A methionine sits among aromatic and aliphatic neighbours on a helix of a scarab beetle glutathione S-transferase, facing an 89-residue minibinder. We follow that binder through a series of edits, each step building on the best version so far, the working design. All structures and binding effects here are computed, not measured in a laboratory.

The target: MALTLYSTEISPPCRAVLMTSKALGLSLNVKEYNLLKGGHLTPEFLKLNPQHTVPTLEDGEVVLTNSHAISIYLVEKYGQDDTLYPKDIVTRALINQRLFFDEGTVFSVLYETMRYTVVRNVGEEKHRIPELNKVKAKVAYEFLEAFLESGAWVAGGTAPTIADLHLATTVTTLDVLIPFEQNKHPNILRWLEKCRGLSYYSESGLVAYKETVLPLLADA

The starting binder: SEEIIELLAELLVLLASDFGFFGDDDDDDDDDDEIYEAMEAFAEELAEMGPDAIKRALEQIALFMLMFNDYYIPREAYELLEEIEDMLQ

In silico complex, binder last:
């Protein structure tokens, strides 16, 4: 049966899963939802995912939510090898740690920043990013810079993993709102250049996001 | 109209609320009252600025809801957004 991904292109978690599938050479049946017209709230989709979130993966009878869980599943079930999510216990623990860092620290700052700038400044022609959010982003970048100090990929190895794919997506999205500083974060800069050199790396959804968001920012 | 103002205020209140499911155990009773008052004031200000301001606000809200559906956006938020958009057609 076909692998179906319920998705919307501008969503960073959806983009990360799409990039993982491309890295694996998988042909996904991508169902692009118009979330604003309630495509994710149909009775049919609510049966699949009562949380009505995207990304959602359907693989026969298996239905998965959460972009990190989906990427792990795709590598485990469909990877020709395990390079994106190695089975070595220590390596895998580090990848998992970086995925939790992605969700709990970096994506959290992105979410909080967008929520405050959009909701609290809604209707204004230009939005200001709160100073607290800039501090949180700087702290997240400092931790990421330290994780990359060895010159390896983000989980410490010699090959990219799903941790690199998900974090690159989150970081490049956060960078639009609160840029990292190249002179203070040279390891992040080199790491993103390495990610952009991967044959399966894509920022196409990021372009649409930038075109929508940058005109709204006063400090950009 | 006054109906659009009320629906927009409700939508803004939902989105301003913190729906974090992990480690978010703070007492927020007093904060909720302040959020409600602020969002009602924002909705009234938008209405005074005219329909273009309301449309810009909805576009910005829609962008947020599209990007962060993974963090769980309440069903009610999507229903309110659709209702307001239908009334503006």
């Amino acid at each position: 049966m076909a692998l179906t991904l319920y998705s919307t292109e501008i969503s960073p978690p959806c983009r990360a899963v799409l990039m993982t599938s491309k890295a694996l050479g998988l042909s996904l049946n991508v169902k692009e939802y118009n979330l604003l017209k309630g495509g994710h709230l149909t009775p049919e989709f609510l049966k699949l995912n009562p949380q009505h979130t995207v990304p959602t993966l359907e693989d026969g009878e298996v239905v998965l939510t959460n972009s990190h869980a989906i990427s792990i599943y795709l590598v485990e079930k469909y990877g020709q090898d395990d390079t994106l999510y190695p089975k070595d216990i220590v390596t895998r623990a580090l990848i998992n740690q970086r995925l939790f860092f992605d969700e709990g620290t970096v994506f959290s700052v992105l979410y909080e920043t967008m929520r405050y700038t959009v909701v609290r400044n809604v209707g204004e022609e230009k939005h200001r990013i709160p100073e607290l959010n800039k501090v949180k982003a700087k702290v997240a970048y400092e931790f990421l810079e330290a994780f990359l100090e060895s010159g390896a990929w983000v989980a410490g190895g010699t090959a990219p993993t799903i941790a690199d794919l998900h974090l690159a997506t989150t970081v490049t999205t956060l960078d639009v709102l609160i840029p990292f500083e190249q002179n203070k974060h040279p390891n992040i800069l080199r790491w993103l250049e390495k990610c952009r050199g991967l044959s399966y790396y894509s920022e196409s959804g990021l372009v649409a996001y930038k075109e929508t968001v940058l005109p709204l920012l006063a400090d950009a | 109209s006054e109906e659009i103002i009320e629906l927009l205020a409700e939508l803004l209140v939902l989105l301003a609320s913190d729906f974090g499911f992990f480690g978010d155990d703070d007492d927020d009773d007093d904060d909720d009252d302040e959020i409600y008052e602020a969002m009602e004031a924002f909705a009234e200000e938008l209405a005074e600025m005219g329909p273009d301001a309301i449309k810009r606000a909805l576009e910005q809200i829609a962008l947020f809801m599209l990007m962060f559906n993974d963090y769980y956006i309440p069903r009610e938020a999507y229903e309110l957004l659709e209702e307001i958009e239908d009334m503006l057609q």

Binder helix 3 lies against that methionine, M114, and the target's Y111 and I10. Helices 1 and 2 meet the target around V119, while helix 4 and the loop before it reach toward the target's L35 and H52. Every edit is on the binder.

The predicted effect of L12Y with D18W on binding is negative. In helix 1, L12 rests against the target's V122, while D18, in the following loop, grazes the target's R115. The variant cannot be placed reliably on the target, so no new contacts explain the result, and we keep the starting design.

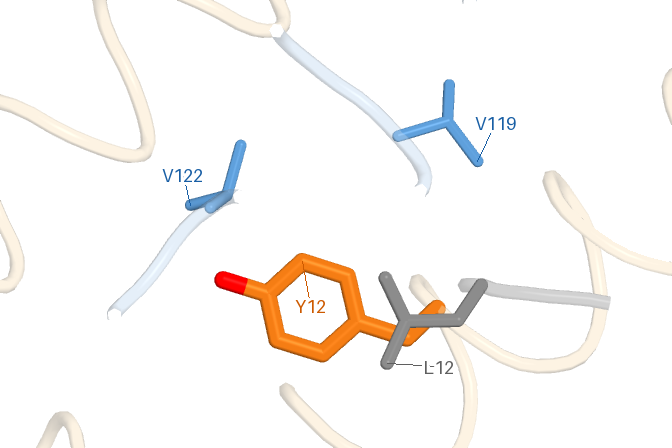
L12Y near target V119 and V122, with the old side chain gray, the new one orange and target residues blue. Only one of the repeated predictions is pictured each time, with dashes for its possible hydrogen bonds; the text follows the consensus of the predictions, so the two can differ.

Binding under L15V, A16T and F68Y is predicted to be impaired. L15 and A16 in helix 1 face the target's R115 and V119, and F68 in helix 3 nestles among its F107, L110, Y111 and M114. A hydroxyl could be unwelcome in that greasy patch, but the variant's placement is uncertain and no edit can be singled out. None is kept.

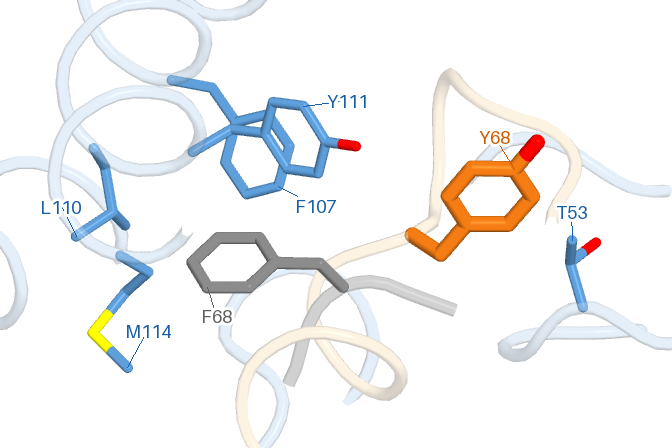
F68Y with target F107, L110, Y111 and M114.

The binder with A57Q and Q60F is a stronger predicted hit than the working design. Both helix 3 positions originally touch the target's V122, and Q60 hydrogen-bonds to its H127 and G123 backbone. Now F60 spreads over target M114, T117, V118, H127 and L216, while Q57 bonds to H127 and the V118 backbone. The pair seems to divide the labour, one covering hydrophobic surface and the other taking over the polar role. Both carry forward.

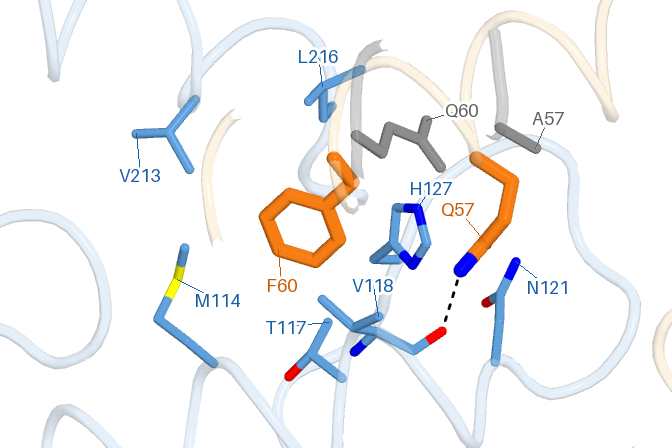
Q60F and A57Q with target M114, V118, H127 and L216.

The modelled interaction between the target and the L81Y variant is essentially unaffected. In helix 4, tyrosine leans on the target's L36, which leucine hardly reaches. Elsewhere, one salt bridge is traded for another, and we keep L81.

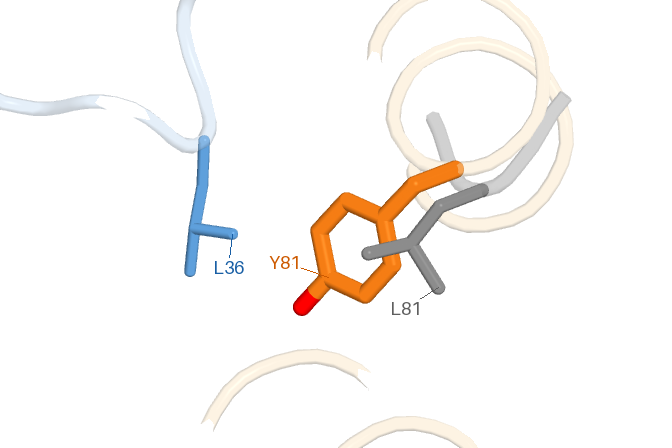
L81Y beside target L36.

For predicted binding, F60L with Y71R is neutral. L60 holds on to the target's V118 and L216 but gives up M114, T117 and H127. In the loop, R71 lies against target F107 and Y111 as tyrosine does, something arginine's long stem and flat tip allow. The contacts don't explain why the smaller footprint costs so little. Neither edit stays.

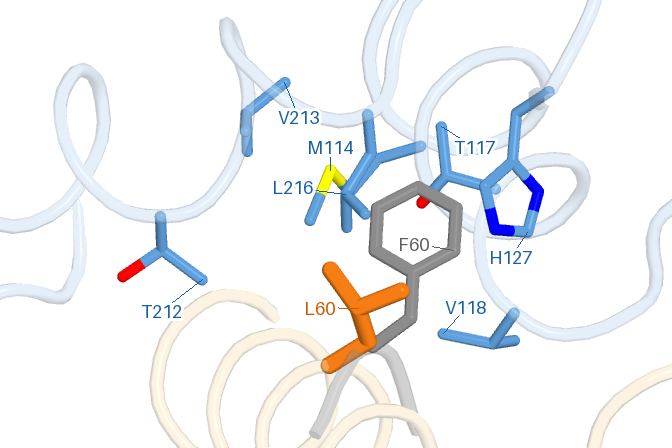
F60L with target M114, V118 and L216.

Our model suggests that combining L66M, D70S and E82R enhances recognition of the target. M66 in helix 3 keeps target I10 and L36 but loses L35. S70 only brushes the target's P13, which the aspartate sits against, and R82 brings a previously detached helix 4 position near target L36 and K37. Removing a charge from beside nonpolar residues may help, though nothing isolates that edit. All three join the working design.

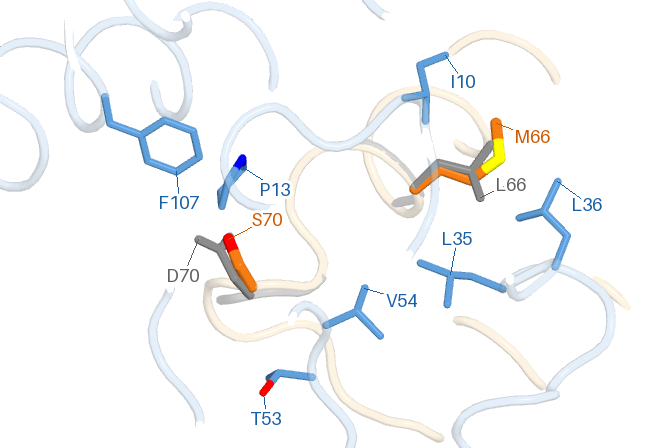
L66M and D70S with target I10, P13, L36 and V54.

The computed effect of F64W with R75F is negative. W64 retains the target's Y111, M114, R115 and V118 and adds a hydrogen bond to the Y111 backbone. In helix 4, F75 loses arginine's contact with target L41. Either that loss or the bulkier ring in helix 3 could outweigh the new bond, and both edits are dropped.

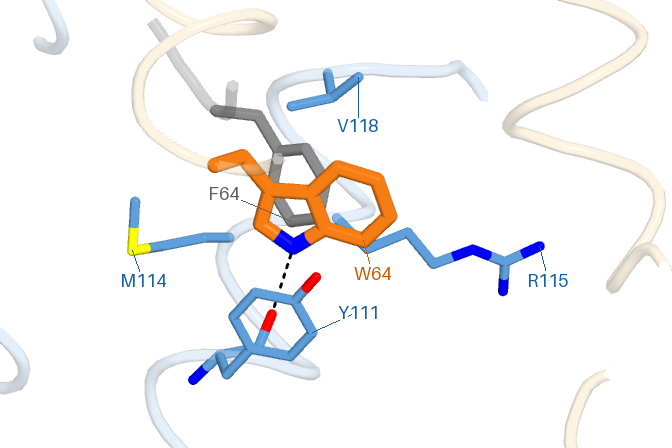
F64W with target Y111, M114, R115 and V118.

Binding under L15D, M39W and M49Q is predicted to be severely impaired. D15 gains a salt bridge to target R115, and Q49 in helix 2 remains peripheral. But the target's V119 loses its contacts with binder positions 16, 39 and 42. A charge pair is probably poor compensation for uncovering this hydrophobic knob, and the set is discarded.

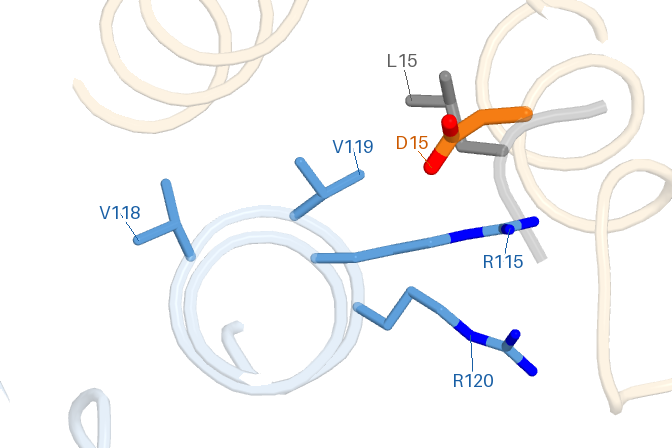
L15D with target R115, V118 and V119.

The binder with F68I is a weaker predicted hit than the working design. Isoleucine still meets the target's F107 and Y111 but falls short of L110 and M114. Since this edit comes alone, it suggests that the patch needs the ring's reach as well as its hydrophobicity. F68 stays.

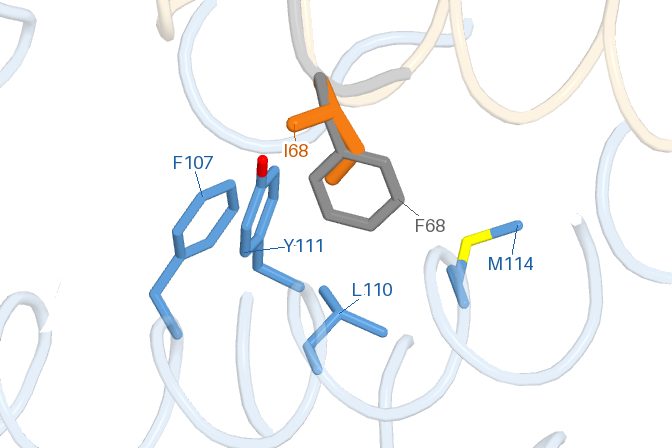
F68I with target F107, L110, Y111 and M114.

The modelled interaction between the target and the L12V, S70F variant suffers. Both original residues make only glancing contact, whereas V12 settles against target V122 and F70 against P13 and F107. Meanwhile, binder F42 comes away from target V119, perhaps because the binder shifts to accommodate the edits. Neither is retained.

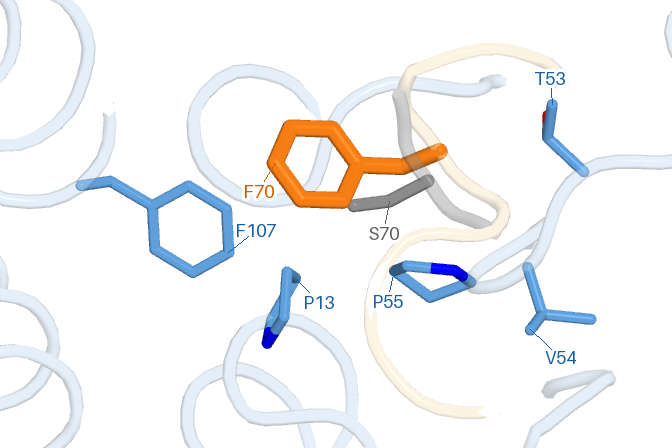
S70F with target P13, V54 and F107.

For predicted binding, S17D with A38I is neutral. Position 17 in helix 1 skims the target's R115 either way, with no salt bridge from the aspartate, and position 38 in helix 2 loses a faint contact with target V122. Both seem too peripheral to matter much, and the working design stands.

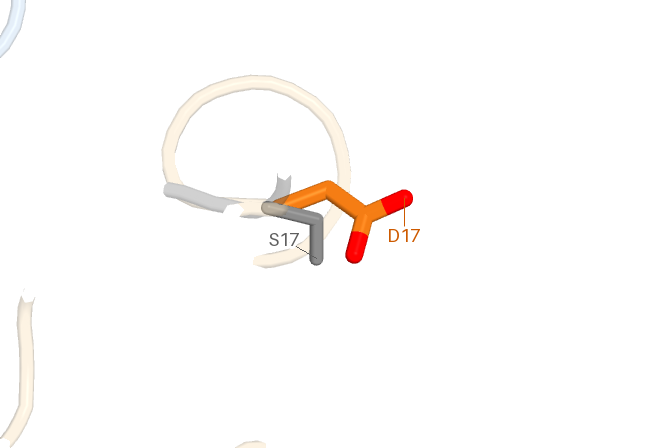
S17D on the binder.

Our model suggests that F42W with Y78K hinders recognition of the target. At position 42, the larger ring moves from target V119 to V122. In helix 4, K78 hydrogen-bonds to target H52 but abandons L35, H40 and L41, which tyrosine covers. Either loss of nonpolar contact could be responsible, and we keep both original rings.

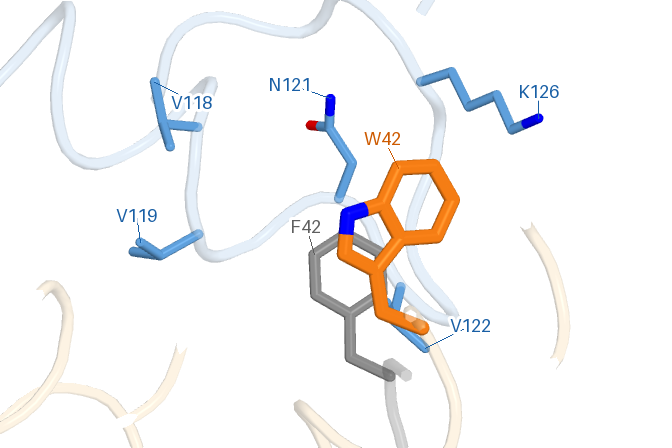
F42W with target V119, N121 and V122.

The predicted effect of E59R with N69A is positive. R59 in helix 3 has less contact with target L216 than glutamate does. In the loop, A69 gives up asparagine's contacts with target L35, H52 and T53, but both A69 and S70 now bond backbone to backbone with the target's V54. The smaller side chain may let the loop seat better, although the edits aren't tested separately. Both carry forward.

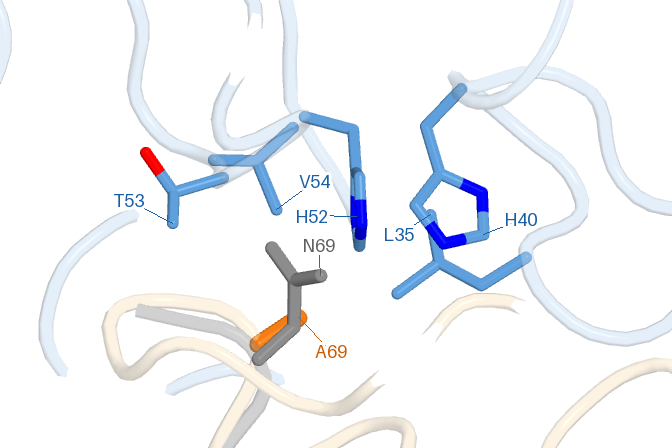
N69A with target L35, H52, T53 and V54.

Binding under L15I is predicted to be improved. Where leucine only grazes the target's R115, V118 and V119, isoleucine fits against them and makes a backbone hydrogen bond to R115. Binder D18 also gains a hydrogen bond to target Y111, despite nearing the like-charged E112. Branching closer to the backbone apparently puts hydrophobic bulk where this surface can use it. I15 is kept.

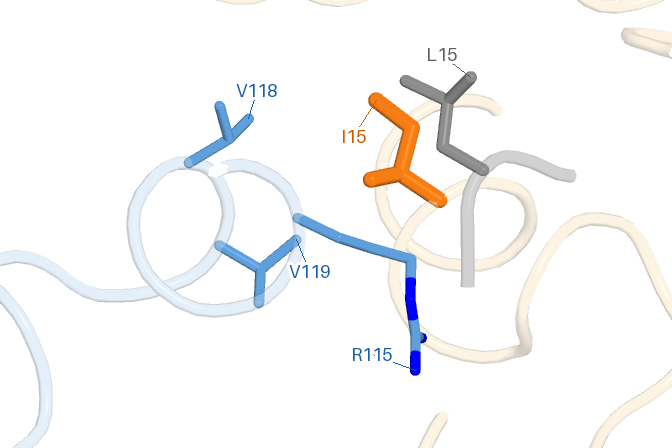
L15I with target R115, V118 and V119.

The binder with F42Y and L63V is a weaker predicted hit than the working design. Y42 leaves target V119 and N121 for R120. In helix 3, L63 spans the target's I10, M114, Y209, T212 and V213, while the shorter valine reaches only T212. Both edits plausibly loosen the hydrophobic fit, and both are dropped.

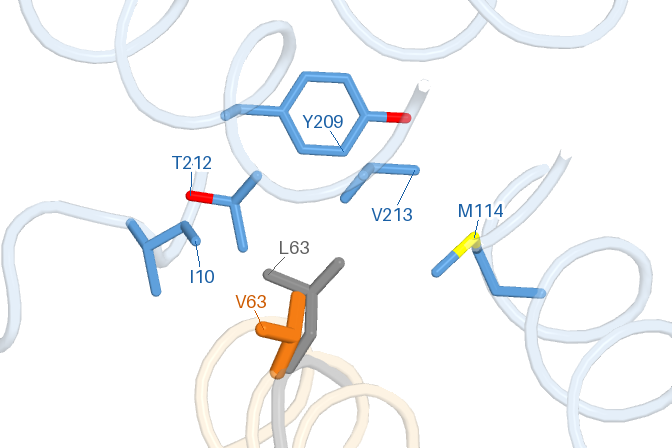
L63V with target I10, M114, Y209, T212 and V213.

The modelled interaction between the target and the R59K, Y72G variant suffers. K59 sits more snugly against target T212, but G72 lacks the ring that lies on target Q51 and H52. Binder A69 also loses its backbone bond to target V54, suggesting that glycine slackens the loop. We keep R59 and Y72.

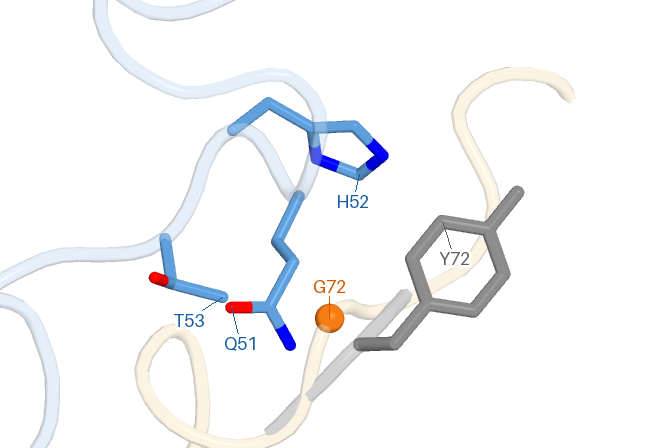
Y72G with target Q51, H52 and T53.

For predicted binding, the combination of L63V, M67L and Y71E is strongly detrimental. V63 again reaches only target T212, and L67 trades target M114 for I10 and P12. E71 stays against the target's F107 and Y111, but aromatic faces generally suit a negative charge poorly. That mismatch may compound the thinner coverage of M114, and the set is discarded.

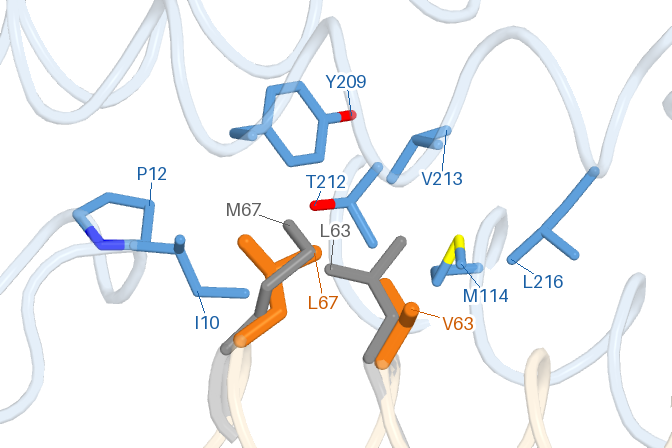
M67L and L63V with target I10, P12, M114, Y209 and T212.

Our model suggests that L81Y, tried on the current working design, hinders recognition of the target. Tyrosine again firms up a faint contact with target L36, but binder I15 loses its backbone bond to target R115, and binder R56 eases off target E125. An edit that was neutral earlier seems to depend on the surrounding interface, and L81 stays.

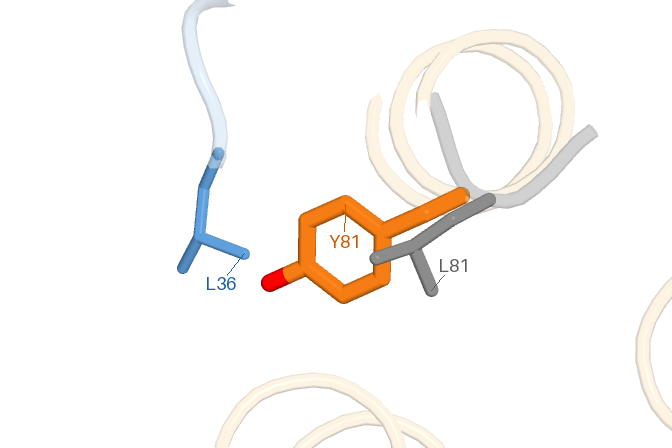
L81Y next to target L36.

The best design overall carries L15I, A57Q, E59R, Q60F, L66M, N69A, D70S and E82R. It is predicted to bind far better than the start, with a confidently modelled interface.

Its sequence: SEEIIELLAELLVLIASDFGFFGDDDDDDDDDDEIYEAMEAFAEELAEMGPDAIKRQLRFIALFMMMFASYYIPREAYELLREIEDMLQ

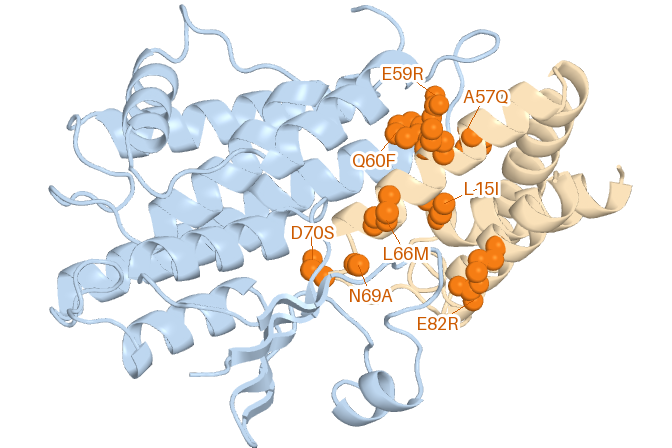
The final complex, with the target pale blue, the binder pale orange and the changed side chains as orange spheres.

The predictions favor a hydrophobic face on binder helix 3 around the target's M114: phenylalanine at 64 and 68, leucine at 63 and methionine at 67. F60 extends that face, with Q57 supplying hydrogen bonds, though leucine at 60 is tolerated alongside Y71R. They also favor covering the target's V119 with nonpolar binder residues, here I15, A16, M39 and F42. In the binder's loop, small residues at 69 and 70 pair with the target's V54 backbone, while Y71, Y72 and helix 4's Y78 cover the surfaces nearby.

The predictions disfavor replacing the ring at binder position 68 with isoleucine. Less certainly, because those edits come in groups, they also disfavor shortening 63, enlarging 42 or 70, removing the rings at 72 or 78, and placing acids at 15 or 71. Against this target, a new hydrogen bond or salt bridge is not expected to make up for uncovering the main hydrophobic patches.